# Minibinder design review: a Flavobacteriaceae ribonuclease Z

The target is ribonuclease Z from Flavobacteriaceae; the sequence used may be a single domain of it.

Target sequence: MEITRKDNYSILTYDSGDMADFATYLTKHHTDFEKDNVIVDVLDHGDLDVKELLMFLEISDLHRANKRSFVIASNPVSVENLPQELMIAPTLREAEDIINMEELERELGF

Starting binder, 82 residues: SRRRRRRRSRKQLFRKRTLKRFFNRLKEFAGDDDEAVQEVEEMLEDLEDGDLGDDIYREILRRIIEIFKEIREARREEEDDQ

A model of the two together, with the target as the first chain:
Amino acid sequence: MEITRKDNYSILTYDSGDMADFATYLTKHHTDFEKDNVIVDVLDHGDLDVKELLMFLEISDLHRANKRSFVIASNPVSVENLPQELMIAPTLREAEDIINMEELERELGF
Amino acid sequence: SRRRRRRRSRKQLFRKRTLKRFFNRLKEFAGDDDEAVQEVEEMLEDLEDGDLGDDIYREILRRIIEIFKEIREARREEEDDQ
């Protein structure tokens, strides 16, 4: 896992290994990132299915409970059966756009 | 080709999902009758069956961002008056 820190968020880049192990690692170590808005970059893995995306739902819920953004940068095969709270963007630029929008929402009281 | 077309379709689905989510939040803040909210709603309805290219997606998103920033500035002015 590669970590890239920006002013307003951190990018956690998948580099190799089992996707389930990666999602489990992030959930187990969520306190290392709980104060940051996070982009999880899995674009190099190729097309994820819904089952693989749902592996990140627990860490996503933990981040949102802490009033921080969690966005998966992925180009998955389908939107069906994905919870609305699981934020997915097909590029890093669009993931950044989501974080910026969510920061504005939080400032307004969401 | 068919694979290239399917990939564009999936990207458009997620773009529409993202815009809908933020538009629904905007409606909660400003109200359904707000003039700027109605403007964005018309843009989204015009695109419901169309392709969301990068330029059109960013234009709509930028407009939503502008409206949120206007709401934020109006609230800051009200807080200063209290």

The site centres on an acidic target helix, whose glutamates surround the nonpolar Ile98, Met101, Leu104 and Leu108, with Phe110 just beyond. Beside it lie target loops carrying Pro76, Val79, Ile88 and Pro90. Binder helix 1 spans both regions, while binder helix 3 follows the acidic helix.

All structures and effects here come from comparing computed models of the interface, not from measurement. Every mutation is in the binder, and each mutant is built on and judged against the current lead, initially the starting design.

## Along both contact helices

Mutant 1 combines p.Arg25Glu, p.Tyr57Phe, p.Ile64Gln and p.Phe68Tyr, and is predicted to destabilize the complex severely. In the lead, Arg25 lies against target Glu105 and Phe110, Tyr57 against target Glu94, and Phe68 against target Met101 and Leu108, with Ile64 grazing that methionine. The mutant cannot be placed reliably. Repulsion between the new Glu25 and target Glu105 is plausible, but no mutation is isolated.

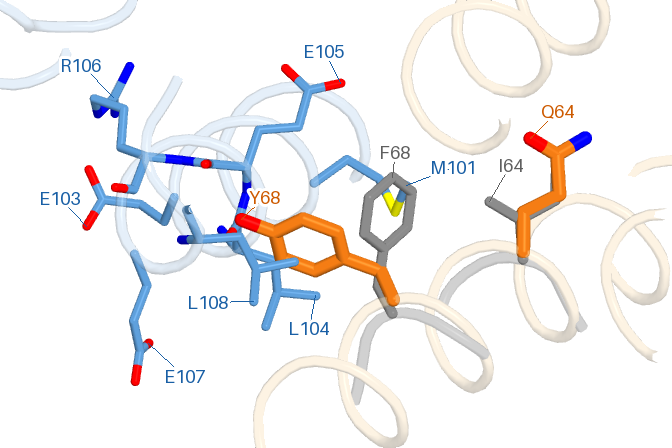
Mutations p.Phe68Tyr and p.Ile64Gln laid onto the lead's pose near target Met101, Leu104 and Leu108, with old side chains gray, new ones orange and target residues blue. In every panel, a dashed line is a polar contact in that particular model; the discussion ignores those that don't recur across predictions.

Mutant 2, with p.Arg7Lys, p.Arg10Ser, p.Arg21Lys and p.Arg72Ile, leaves computed binding about level and is not kept. Binder position 7 has little contact to lose. The other three give up salt bridges to target Asp47, Glu102, Glu105 and Glu107, while Ser10 meets target Pro76 and Ile72 covers target Leu104, Glu107 and Leu108. Either those bridges contribute little or the new packing offsets their loss.

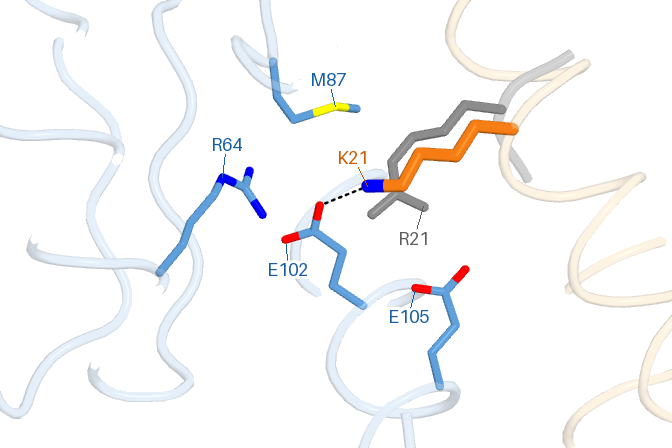
Mutation p.Arg21Lys with target Met87, Glu102 and Glu105.

In mutant 3, p.Arg76Tyr makes no appreciable difference to predicted affinity. Neither side chain holds a lasting target contact from this late position in helix 3, and arginine stays.

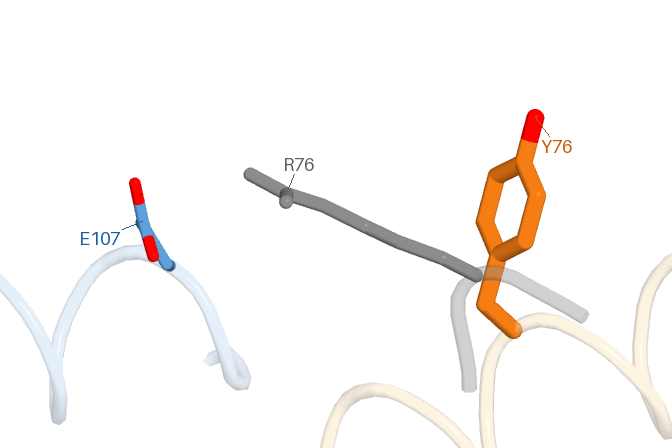
Mutation p.Arg76Tyr with target Glu107.

Mutant 4 carries p.Phe22Leu, p.Arg58Val, p.Leu61Phe and p.Phe68Arg, and comes out far behind in the prediction. The lead's Phe22, Leu61 and Phe68 all surround target Met101, and its Arg58 pairs with target Asp97. Reshaping that nonpolar cluster while adding a charge may be too disruptive, though the modelled placement is too uncertain to tell.

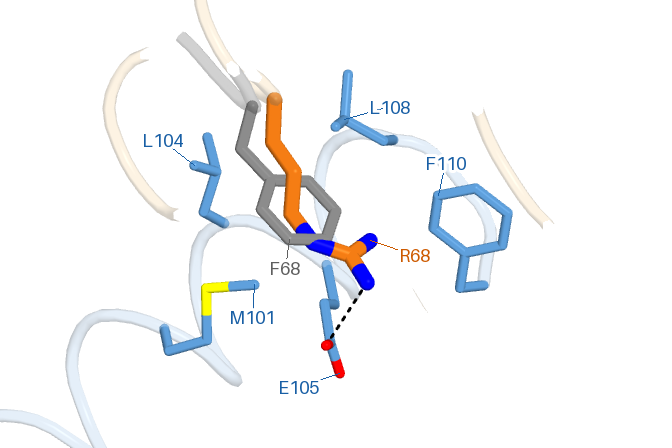
Mutation p.Phe68Arg with target Met101, Leu104 and Leu108.

With p.Arg10Phe, p.Phe22Pro, p.Tyr57Glu and p.Ile65Leu in mutant 5, computed binding goes down sharply. No dependable binding mode emerges. Proline could distort helix 1, Glu57 puts an acid where tyrosine meets target Glu94, and Phe10 cannot form arginine's salt bridge with target Asp47. These effects cannot be separated from the change at binder position 65, beside target Met101.

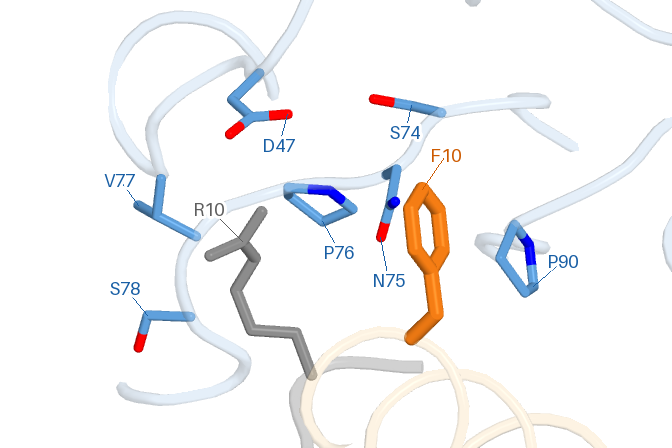
Mutation p.Arg10Phe laid onto the lead's pose near target Asp47, Pro76 and Val77.

Mutant 6, p.Arg75His, performs much like the current lead in silico, so the starting design remains in place. Arg75 only brushes target Leu108 from helix 3, and losing that touch appears to cost little.

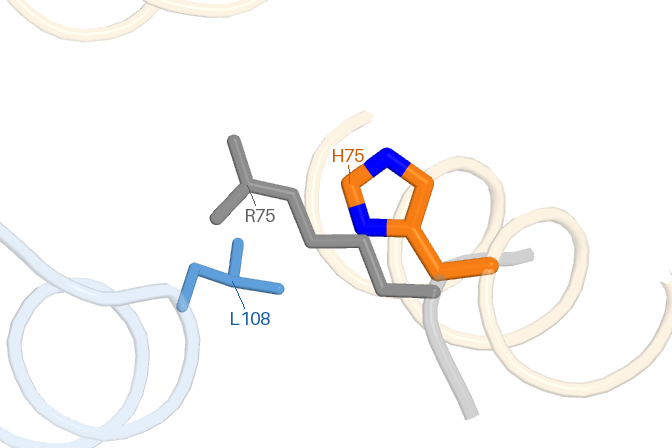
Mutation p.Arg75His with target Leu108.

## The binding face of helix 1

Predicted affinity is lower for mutant 7, p.Phe22Val. The lead's ring reaches target Ile98, Met101, Glu102 and Glu105, whereas valine reaches only Met101. Binder Leu61 also loses contact with that methionine. A short, branched side chain probably leaves this central space underfilled.

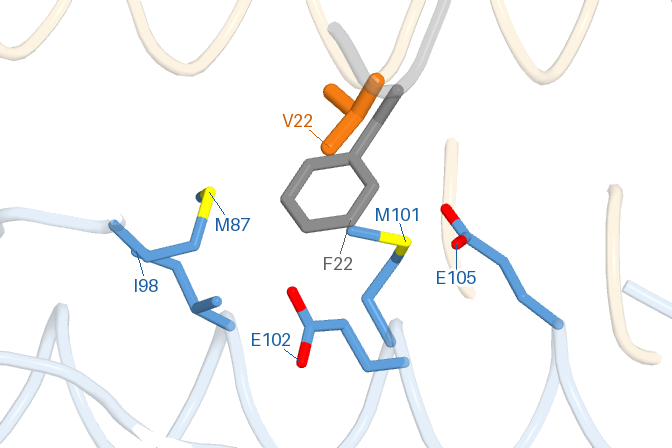
Mutation p.Phe22Val with target Ile98, Met101, Glu102 and Glu105.

Mutant 8, p.Phe14Ile, is predicted to stabilize the complex and becomes the current lead. Isoleucine keeps target Pro76 and Ile88 while exchanging Val79 and Leu82 for Ala89 and Pro90. Binder Arg17 takes up the contact with target Val79. The compact side chain may fit the nonpolar loop surface better, enough to outweigh losing binder Arg10's hydrogen bond to the target Pro76 backbone and binder Arg15's packing against target Glu94.

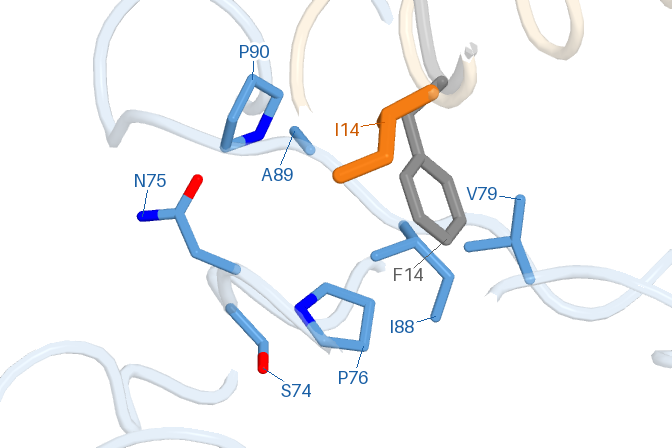
Mutation p.Phe14Ile with target Pro76, Val79, Ile88, Ala89 and Pro90.

Mutant 9 adds p.Phe29Leu, outperforms the lead in silico and is carried forward. Leucine rests on the same target pair as phenylalanine, Leu108 and Phe110, while binder Arg58 loses its salt bridge to target Asp97. The contacts do not explain the gain; leucine's stronger preference for helices is one possibility.

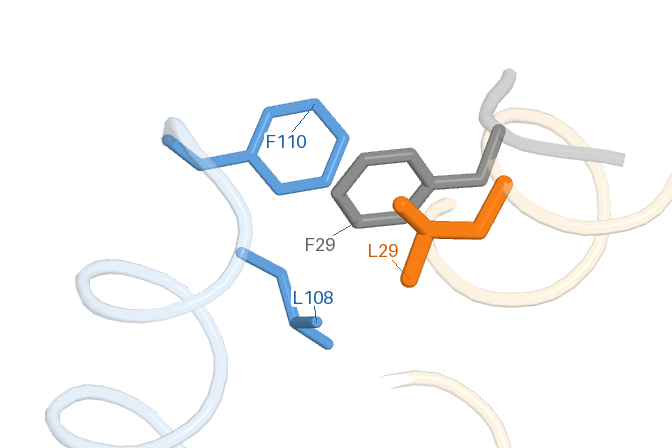
Mutation p.Phe29Leu with target Leu108 and Phe110.

Mutant 10, p.Phe22Arg, comes out about even in the prediction and is set aside. Arginine keeps target Met101, loses Met87 and Ile98, and forms salt bridges with Glu102 and Glu105. Binder Arg21 releases those same glutamates and bonds to the target Gln84 backbone, so the charge pairing seems to be transferred with no net gain.

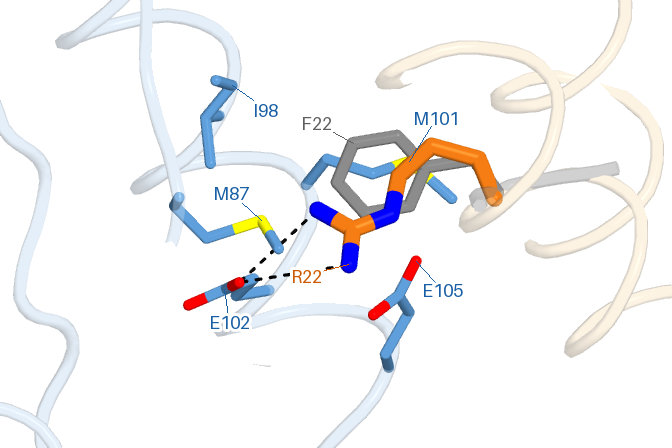
Mutation p.Phe22Arg with target Met101, Glu102 and Glu105.

The charge reversal p.Glu28Lys in mutant 11 leaves predicted affinity essentially unchanged. Lysine lies more fully against target Phe110 than glutamate does, and binder Arg58 regains its bridge to target Asp97. Neither brings an evident benefit, and the lead stands.

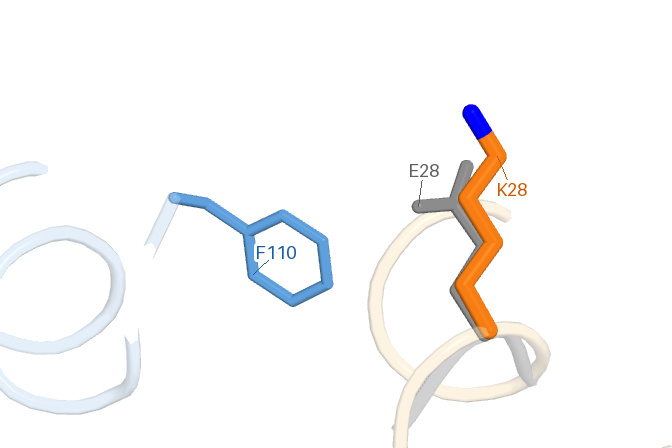
Mutation p.Glu28Lys with target Phe110.

Computed binding goes down steeply with p.Arg25Met, mutant 12. Arginine both forms a salt bridge with target Glu105 and leans on target Phe110; methionine retains only uncharged contact with the glutamate. Binder Arg76 also loses its bridge to target Glu107. The position appears to need arginine's combination of reach, positive charge and a flat group that can lie against a ring.

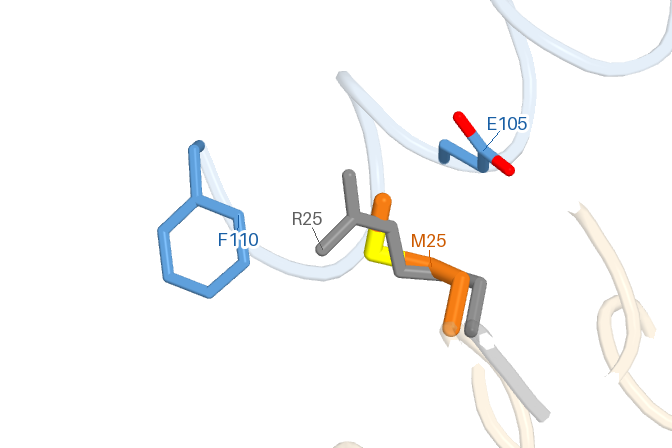
Mutation p.Arg25Met with target Glu105 and Phe110.

Mutant 13, p.Leu13Phe, roughly matches the lead in silico and is not adopted. Either side chain merely skims target Val79. New contacts from binder Arg7 to target Asp47 and from binder Ile14 to target Val79 yield no clear advantage.

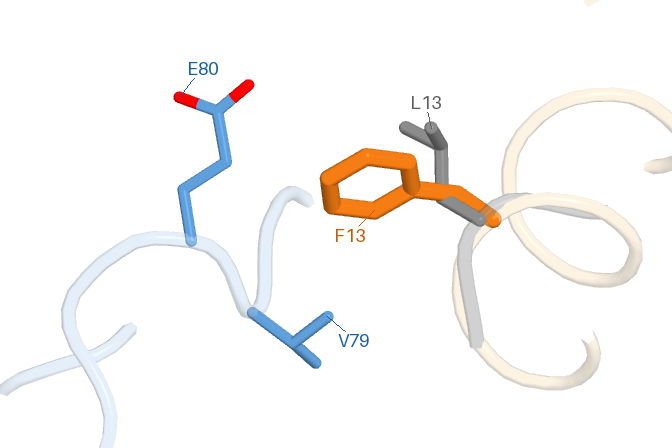
Mutation p.Leu13Phe with target Val79 and Glu80.

Mutant 14 brings together p.Lys11Pro, p.Arg17Tyr, p.Phe22Leu and p.Arg25Ala, and underperforms heavily in silico. Its position on the target is uncertain. Removing Arg25 could suffice, given mutant 12. However, the mutant also puts a helix-breaking proline opposite target Pro90, shrinks binder residue 22, and removes the arginine that hydrogen-bonds to the backbone of target Pro83 and Leu86.

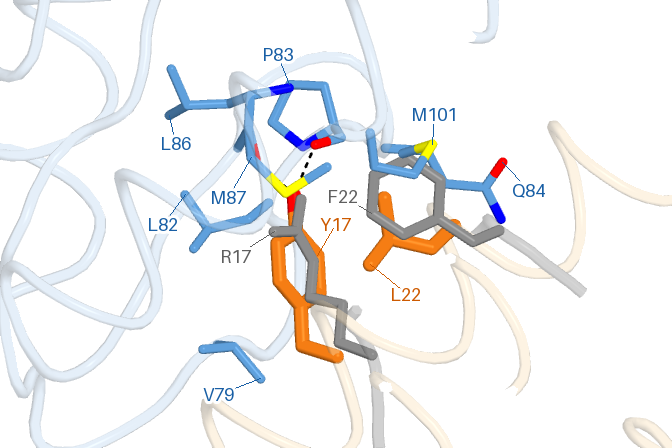
Mutations p.Arg17Tyr and p.Phe22Leu with target Val79, Pro83, Leu86, Met87 and Met101.

## Around target Met101

Predicted affinity is higher with p.Leu61Phe, making mutant 15 the current lead. The ring on helix 3 meets target Asp97 and Met101, as leucine does, perhaps filling the space more fully. This suggests that the same mutation is not by itself responsible for mutant 4's result. Binder Arg25 loses its salt bridge to target Glu105 here, so that bridge is unlikely to be all the arginine offers.

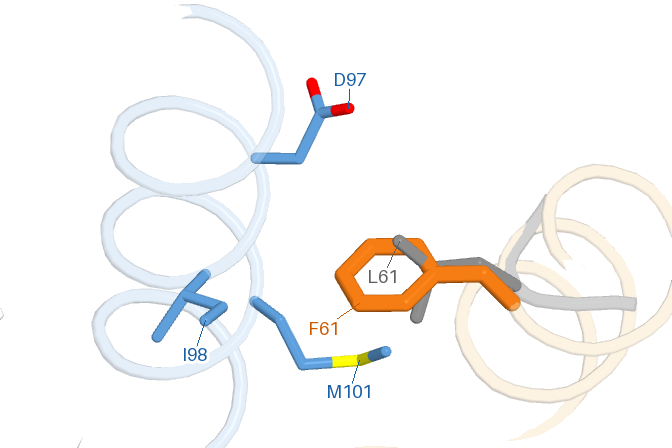
Mutation p.Leu61Phe with target Asp97, Ile98 and Met101.

Mutant 16, with p.Phe22His, p.Glu28Ala, p.Ile65Phe and p.Phe68Thr, comes out ahead in the prediction, and all four mutations are kept. His22 covers less of the target than phenylalanine but retains target Met101 and hydrogen-bonds to Glu105. Ala28 mostly withdraws from target Phe110. Nearby, binder Arg25 regains its bridge to target Glu105 as binder Arg21 trades its own for the target Gln84 backbone.

On helix 3, Phe65 adds target Asn100 and Leu104 to isoleucine's Met101 contact, while Thr68 keeps only target Leu104 from the old ring's broad footprint. Moving aromatic bulk by one helical turn may improve the fit, but no single mutation can take the credit.

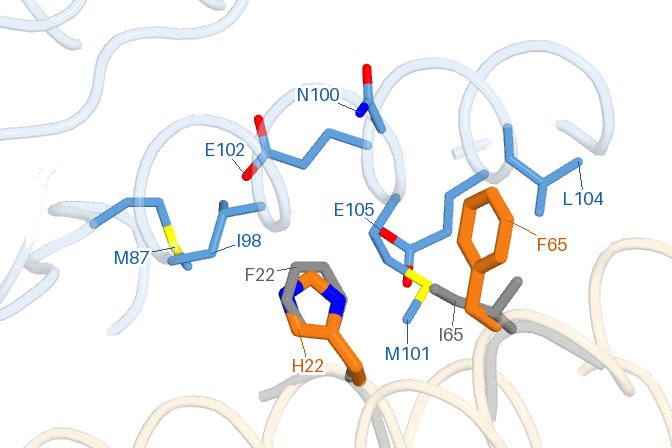
Mutations p.Phe22His and p.Ile65Phe with target Asn100, Met101, Leu104 and Glu105.

## The interface as a whole

Mutant 16 is the best design overall, with a confidently modelled interface and predicted binding far above the start. It carries p.Phe14Ile, p.Phe22His, p.Glu28Ala, p.Phe29Leu, p.Leu61Phe, p.Ile65Phe and p.Phe68Thr.

Final binder: SRRRRRRRSRKQLIRKRTLKRHFNRLKALAGDDDEAVQEVEEMLEDLEDGDLGDDIYREIFRRIFEITKEIREARREEEDDQ

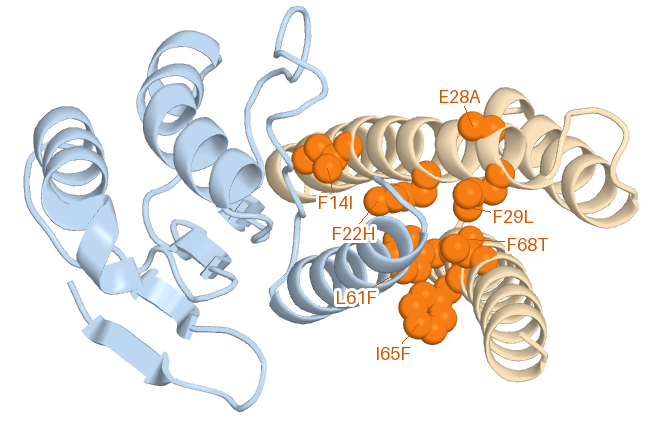
The whole final complex, with the target pale blue, the binder pale orange and side chains that differ from the start as orange spheres.

The predictions favor nonpolar binder side chains sized to each patch: isoleucine at 14 against the target loops, leucine at 29 against target Leu108 and Phe110, and phenylalanine at 61 against target Met101. Phe65 with Thr68 is supported only as part of a combination. Binder position 22 accommodates phenylalanine, arginine or, in that same combination, histidine, all of which reach both target Met101 and Glu105.

Among the binder's charges, Arg25 has the strongest support. Arg17's bonds to the target backbone persist but are not tested alone, and single changes at peripheral positions 13, 28, 75 and 76 make little computed difference. The predictions argue against replacing Arg25 or shortening residue 22 to valine and, less certainly, against prolines in helix 1 or new acids facing the target's glutamates.